Side-chain swaps in a minibinder against an anti-sigma factor antagonist

The target is a bacterial anti-sigma factor antagonist, or possibly one domain of it. The site is a surface of helices and loops that mixes nonpolar, polar and charged side chains.

Target sequence: MQIERQSIGTVVVLSPKGRLDGTSCPAFEAEVLAALDSSAGRLAVDLAGLDYISSAGLRVLLIAAKRSKASGGKVVLSGMRPEIREVFDISGFSAIFQILPGRDEAIAAFA

The starting binder has 72 residues in three helices: SEKEAELLRLALVEELDEGAMRKFFRKLEKIEENAKNKKNKKAAKKQEKKIKKAFKKIEKKALKRARKRLNQ

In silico complex, binder last:
């Protein structure tokens, strides 16, 4: 799995591609924690390239939300395909995150 | 306002304590195992309805407590 990382102002954007499953989640978690440290908790996750997320992937995002809150930042999600959004809706995770249509809107949410 | 919405989301994250998170993810793992090992979509859908109902109760409690904190 490929994870693109970009810094825009004070915000770090992570863009995972492919599948967040038991094989790929350890690498994703490492990138998330590094991004949160380097951005004082200001993280955007662009999910447009993601076609699958497991419970392990959801757990990483919740850890990110709790860690970003402790740093005074937040985690904003964007670009969910319908099948990914359904996983968030089933799990109730939609209520925890600000979810926006695209990457530009997610970055703007930190303004 | 969006600022109030953000504060409520952050309060909800706080109200999901370690115990609630552990129980929640255990239920999700069971749903994934059932879907992996079964062709029985009816059983999988029944489990999904149960977790939605359980989470909705937790969400209501967390939001109610968070709103009380924000108002005090």
């Amino acid at each position: 799995m490929q994870i693109e990382r970009q810094s825009i102002g004070t915000v770090v954007v992570l863009s995972p591609k492919g599948r967040l499953d038991g094989t790929s989640c350890p690498a994703f978690e490492a990138e998330v924690l590094a991004a949160l440290d380097s951005s004082a908790g200001r993280l955007a996750v662009d999910l447009a390239g993601l076609d699958y997320i497991s419970s392990a992937g959801l757990r990483v995002l919740l850890i990110a939300a709790k860690r970003s809150k402790a740093s005074g930042g937040k985690v904003v999600l964007s670009g969910m395909r319908p099948e990914i959004r359904e996983v968030f809706d089933i799990s109730g995770f939609s209520a925890i995150f600000q979810i926006l249509p695209g990457r530009d809107e997610a970055i703007a949410a930190f303004a | 306002s969006e600022k109030e919405a953000e504060l409520l989301r952050l309060a909800l994250v706080e109200e999901l304590d370690e115990g609630a998170m552990r129980k929640f993810f255990r239920k999700l793992e069971k749903i994934e195992e059932n879907a992996k090992n079964k062709k029985n979509k009816k059983a999988a859908k029944k489990q999904e309805k149960k977790i939605k109902k359980a989470f909705k109760k937790i969400e209501k409690k967390a939001l109610k407590r968070a709103r009380k904190r924000l108002n005090q």

Every structure here is computed rather than measured, and each effect on binding is a judgment drawn from how a model rates the interface. Each variant makes one or more swaps in the parent, the best binder so far, and replaces it only if predicted to be better.

1. Consider F25V. Does it raise, lower or preserve predicted binding? Result: It raises it. In helix 2, binder F25 lies against target L58, R59, L62 and F93, whereas valine keeps only R59. Meanwhile, binder L28 reaches target F93 and binder F55 reaches target A95, so the smaller side chain may let other positions settle closer. This variant becomes the parent.

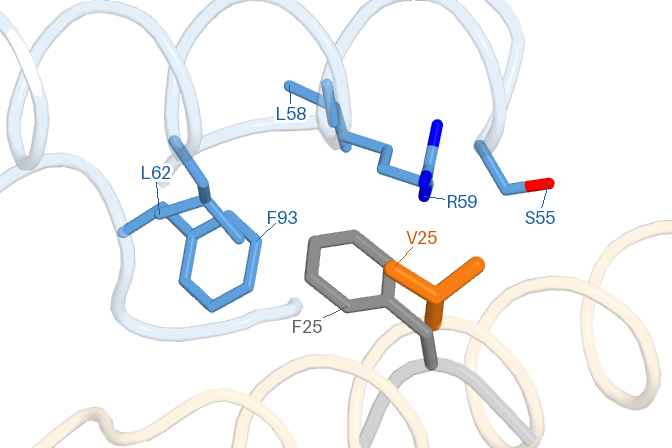
F25V, with the old side chain in gray, the new in orange, and target S55, L58, R59, L62 and F93 in blue. Only one of the repeated predictions is pictured each time, with dashes for its possible hydrogen bonds; the description keeps to bonds found in a majority of the models.

2. Say whether V13E hurts or helps modelled binding. Result: It hurts badly. Binder V13, in helix 1, nestles against target A65, K66 and K69 and makes a backbone hydrogen bond to K66. With glutamate, the model cannot place the binder reliably. The cost of partly burying a charge may outweigh any attraction to those lysines.

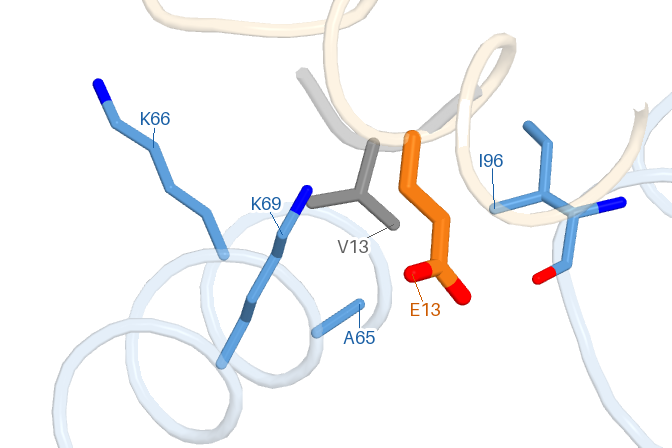
V13E beside target A65, K66, K69 and I96.

3. Is the effect of R9F on predicted affinity positive, negative or null? Result: Strongly negative. Binder R9 stretches from helix 1 along target I96, F97 and Q98, and the variant yields no trustworthy complex. A rigid ring is perhaps a poor substitute for a long, flexible chain with a polar tip.

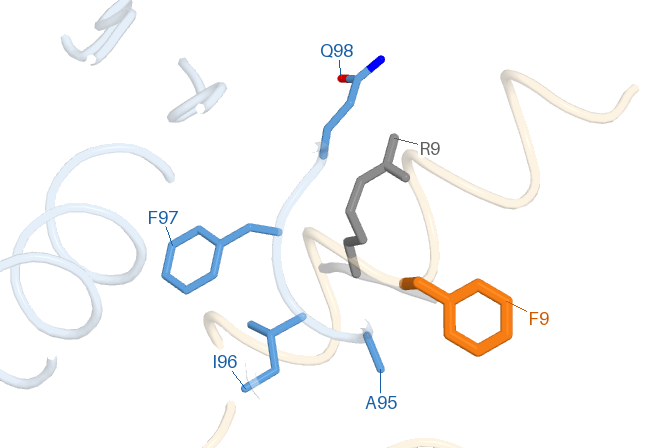
R9F near target A95, I96, F97 and Q98.

4. Say whether combining M21E, V25F and I51V raises predicted binding. Result: It does, greatly. In helix 2, binder M21 touches target L62, I63 and K66; glutamate keeps L62 and forms salt bridges with target R59 and K66. The restored binder F25 meets target S55, L58, R59 and F93, while position 51 in helix 3 touches target S91 either way. Charge pairing is a plausible source of the gain, but this variant cannot apportion credit. All three swaps carry forward.

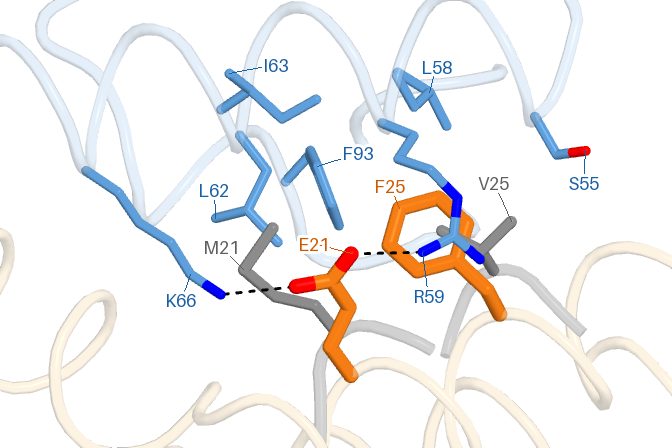
M21E and V25F among target S55, L58, R59, L62, I63, K66 and F93.

5. Determine whether modelled binding rises after F24A. Result: No, it falls steeply. Binder F24, in helix 2, rests on target S91 and F93. With alanine, no dependable binding arrangement emerges, suggesting that the ring supplies packing a methyl group cannot.

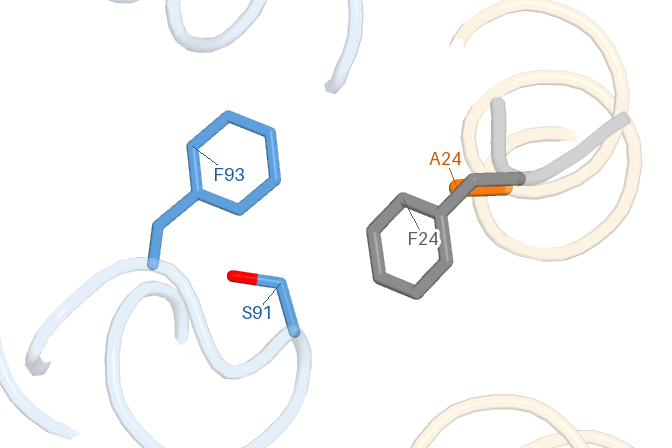
F24A next to target S91 and F93.

6. Consider I31Y. Does it raise, lower or preserve computed binding? Result: It raises it. Binder I31, in helix 2, only grazes target I90, while tyrosine sits firmly against it, probably thanks to its longer reach and broad ring. Binder D17 also gains a salt bridge to target K66, although binder L16 loses its backbone hydrogen bond to that lysine. This variant becomes the parent.

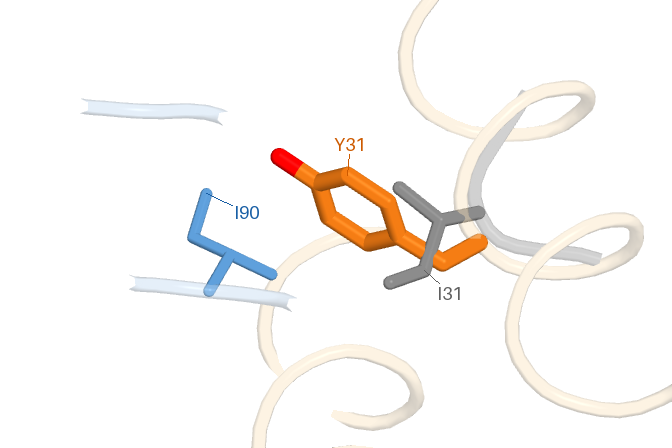
I31Y beside target I90.

7. Say whether E21I hurts or helps predicted binding. Result: It hurts severely. Isoleucine still touches target L62 but cannot make the glutamate's salt bridges to target R59 and K66. As a lone swap, it supports the inference that binder position 21 needs more than nonpolar contact and benefits from negative charge.

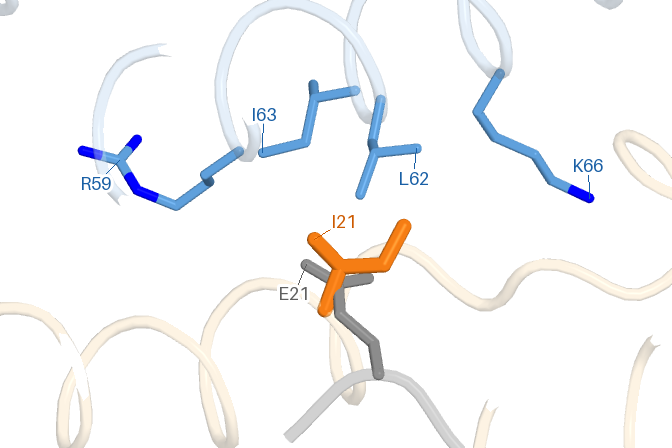
E21I with target R59, L62, I63 and K66.

8. Is the joint effect of L8F, R67K and Q72N on computed affinity positive, negative or null? Result: Essentially null. These binder positions, in helix 1, helix 3 and the terminal loop respectively, have no lasting target contact in the parent. Afterward, F8 merely brushes target A95, which likely explains why so little changes. The parent stays.

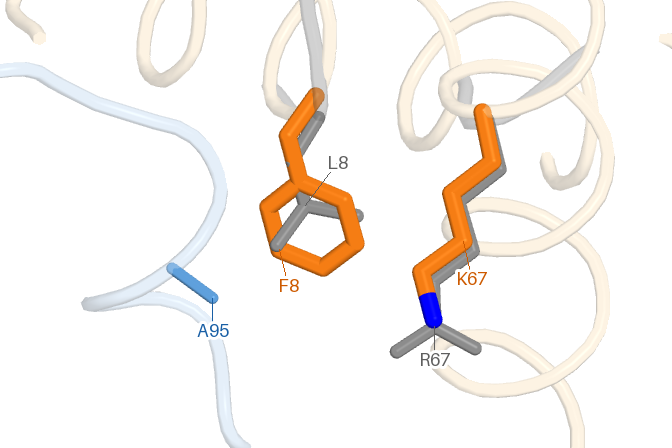
L8F and R67K, shown with target A95.

9. Say whether V13Q raises predicted binding. Result: It doesn't; it lowers it. Glutamine keeps target A65, leaves K66 and reaches I96, hydrogen bonding to its backbone. The new bond apparently does not make up for losing valine's compact, nonpolar fit. The penalty is milder than for V13E, consistent with charge being an extra burden, though the parents differ.

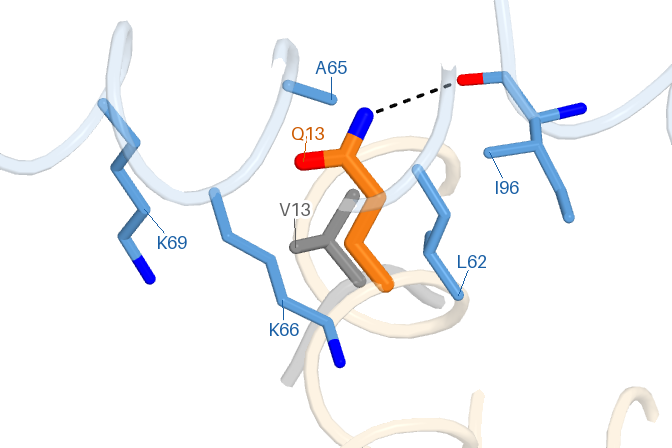
V13Q among target L62, A65, K66, K69 and I96.

10. Determine whether computed binding rises after L16R. Result: No, it falls sharply. Binder L16, in helix 1, contacts target L62 and I96, while arginine finds no stable partner. The salt bridge from binder D17 to target K66 also disappears. A charged side chain seems ill suited to this hydrophobic patch.

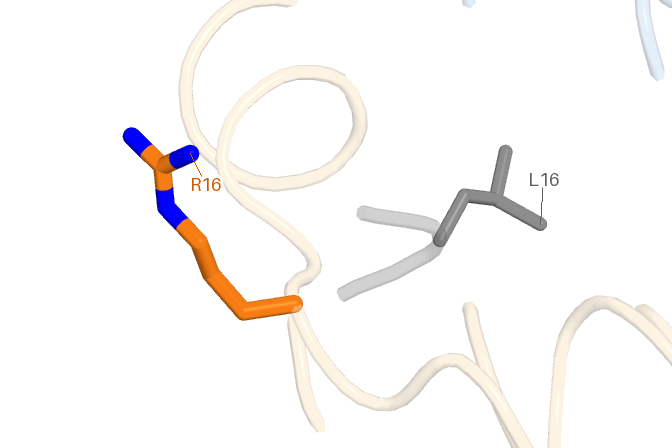
L16R, with the old binder laid onto the new pose and no target residue close enough to draw.

11. Consider R9Y, E21F and E48K together. Do they raise, lower or preserve predicted binding? Result: They lower it greatly. Binder Y9 keeps target I96 but loses F97 and Q98. Binder F21 keeps target L62 but forfeits the salt bridges. In helix 3, position 48 touches target I90 with either charge. The earlier lone swaps at 9 and 21 make those positions the likelier culprits, though neither is isolated here.

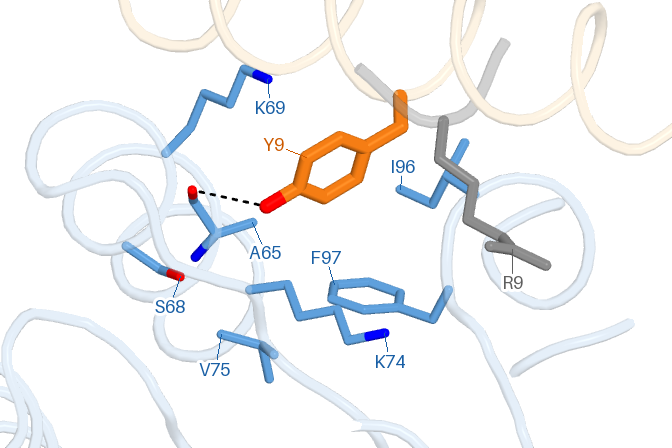
R9Y with nearby target residues, including K69, K74, I96 and F97.

12. Say whether K52R hurts or helps modelled binding. Result: Neither. At this helix 3 position, lysine and arginine both lean on target I90. Both are long and positively charged, so they probably do the same job. The parent keeps K52.

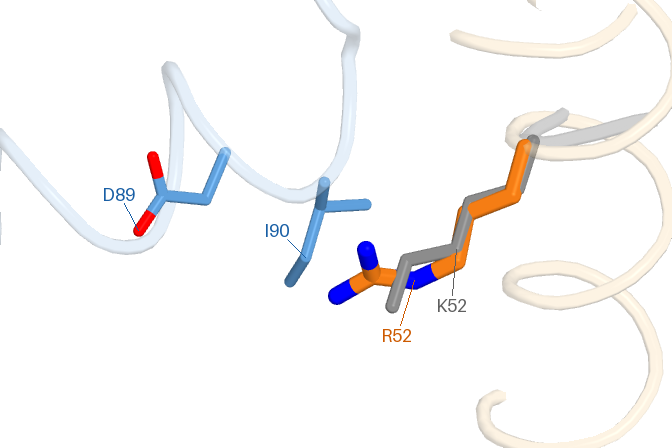
K52R beside target D89 and I90.

13. Is the combined effect of R9F, E21L and L28F on predicted affinity positive, negative or null? Result: Strongly negative. In helix 2, binder F28 adds target L58 and V87 to leucine's contacts with S55 and S91. However, binder F9 leaves target I96, F97 and Q98 and only skims A95, while binder L21 cannot pair with target R59 and K66. Those losses plausibly outweigh any benefit from the added packing.

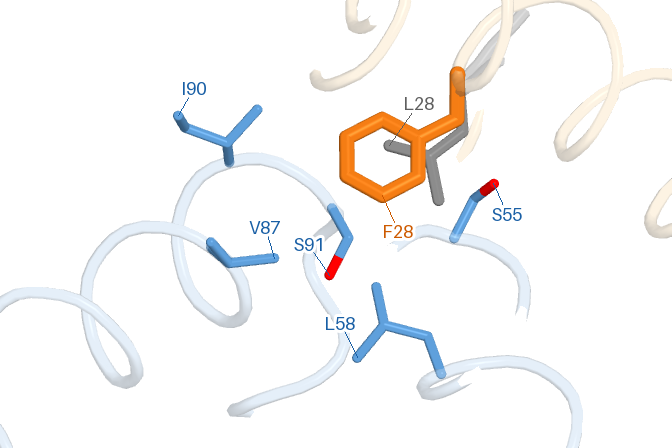
L28F among target S55, L58, V87, I90 and S91.

14. Say whether combining L28F, E32L and F55W raises computed binding. Result: It doesn't; it lowers it. Binder F28 again reaches target L58 and V87, this time leaving S55. Binder L32, in helix 2, stays against target S54 and S55 but lacks glutamate's hydrogen bonds to the S55 backbone and side chain. In helix 3, binder W55 trades target A95 for F93 while keeping G92 and I96. The lost hydrogen bonds may matter, but no single swap can be blamed.

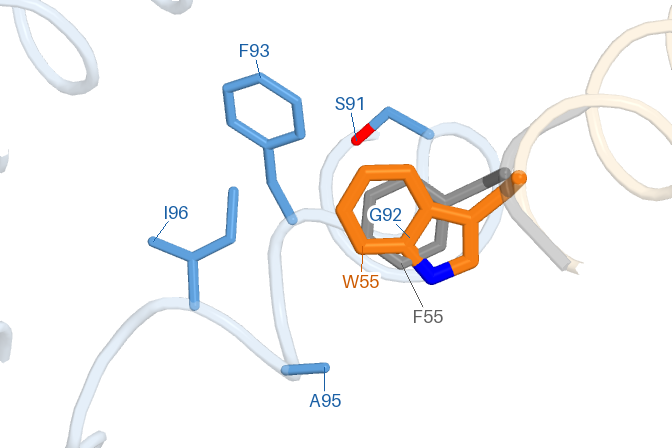
F55W near target S91, G92, F93, A95 and I96.

15. Determine whether predicted binding rises after F24L, E32H and K52A. Result: No, it falls. Binder L24 scarcely reaches target S91 and F93, binder H32 touches target S55 without hydrogen bonding, and binder A52 loses hold of target I90. Each swap thins the interface, so any of them could contribute.

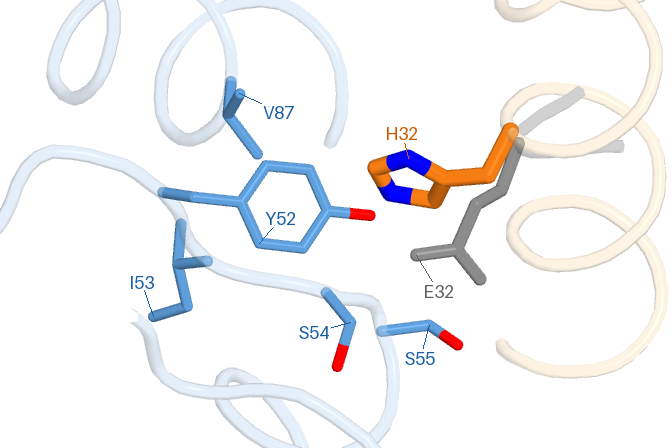
E32H with target Y52, I53, S54, S55 and V87.

16. Consider F25Y. Does it raise, lower or preserve modelled binding? Result: It lowers it drastically. Tyrosine retains target R59 and F93 but loses S55 and L58, and binder R9 slips off target F97 and Q98. Since both valine and phenylalanine are accommodated here, the added hydroxyl may be too polar or too long for this spot.

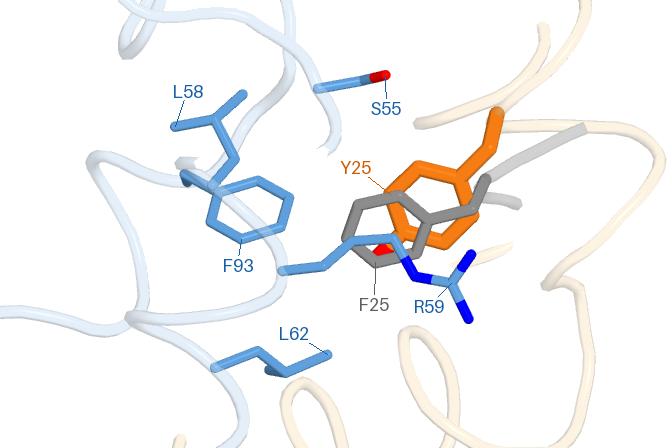
F25Y among target S55, L58, R59, L62 and F93.

The best design overall is variant 6, predicted to bind far better than the start. It carries M21E, I31Y and I51V, with position 25 back to phenylalanine, and its interface is modelled with confidence.

Final sequence: SEKEAELLRLALVEELDEGAERKFFRKLEKYEENAKNKKNKKAAKKQEKKVKKAFKKIEKKALKRARKRLNQ

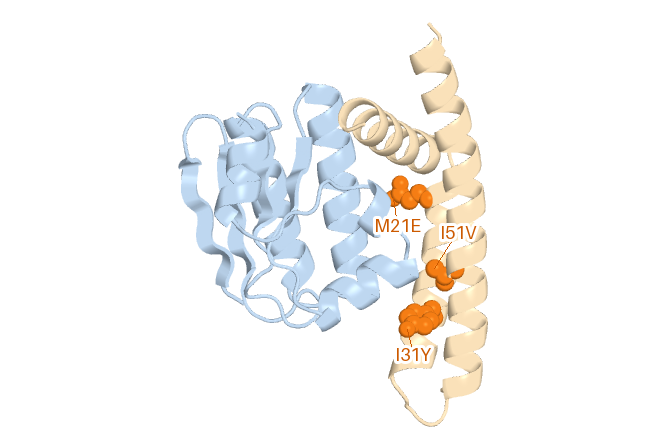
The final complex, with the target pale blue, the binder pale orange, and side chains that differ from the start as orange spheres.

Against this target, the predictions favor nonpolar packing bordered by well-placed acids. On binder helix 1, they prefer arginine at 9 along target I96 to Q98, compact valine at 13 against target A65 and K66, and leucine at 16 on target L62 and I96. On helix 2, they prefer glutamate at 21 to bridge target R59 and K66, phenylalanine at 24 over target S91 and F93, a nonpolar side chain at 25, and tyrosine at 31 to reach target I90. Keeping binder E32 hydrogen bonded to target S55 also looks useful, though that evidence comes only from combined swaps. Binder position 52 accepts lysine or arginine, and 8, 67 and 72 tolerate the swaps tried.

In the binder, the predictions argue against aromatic rings at 9, polar or charged side chains at 13, arginine at 16, nonpolar replacements at 21, a small side chain at 24, and tyrosine at 25.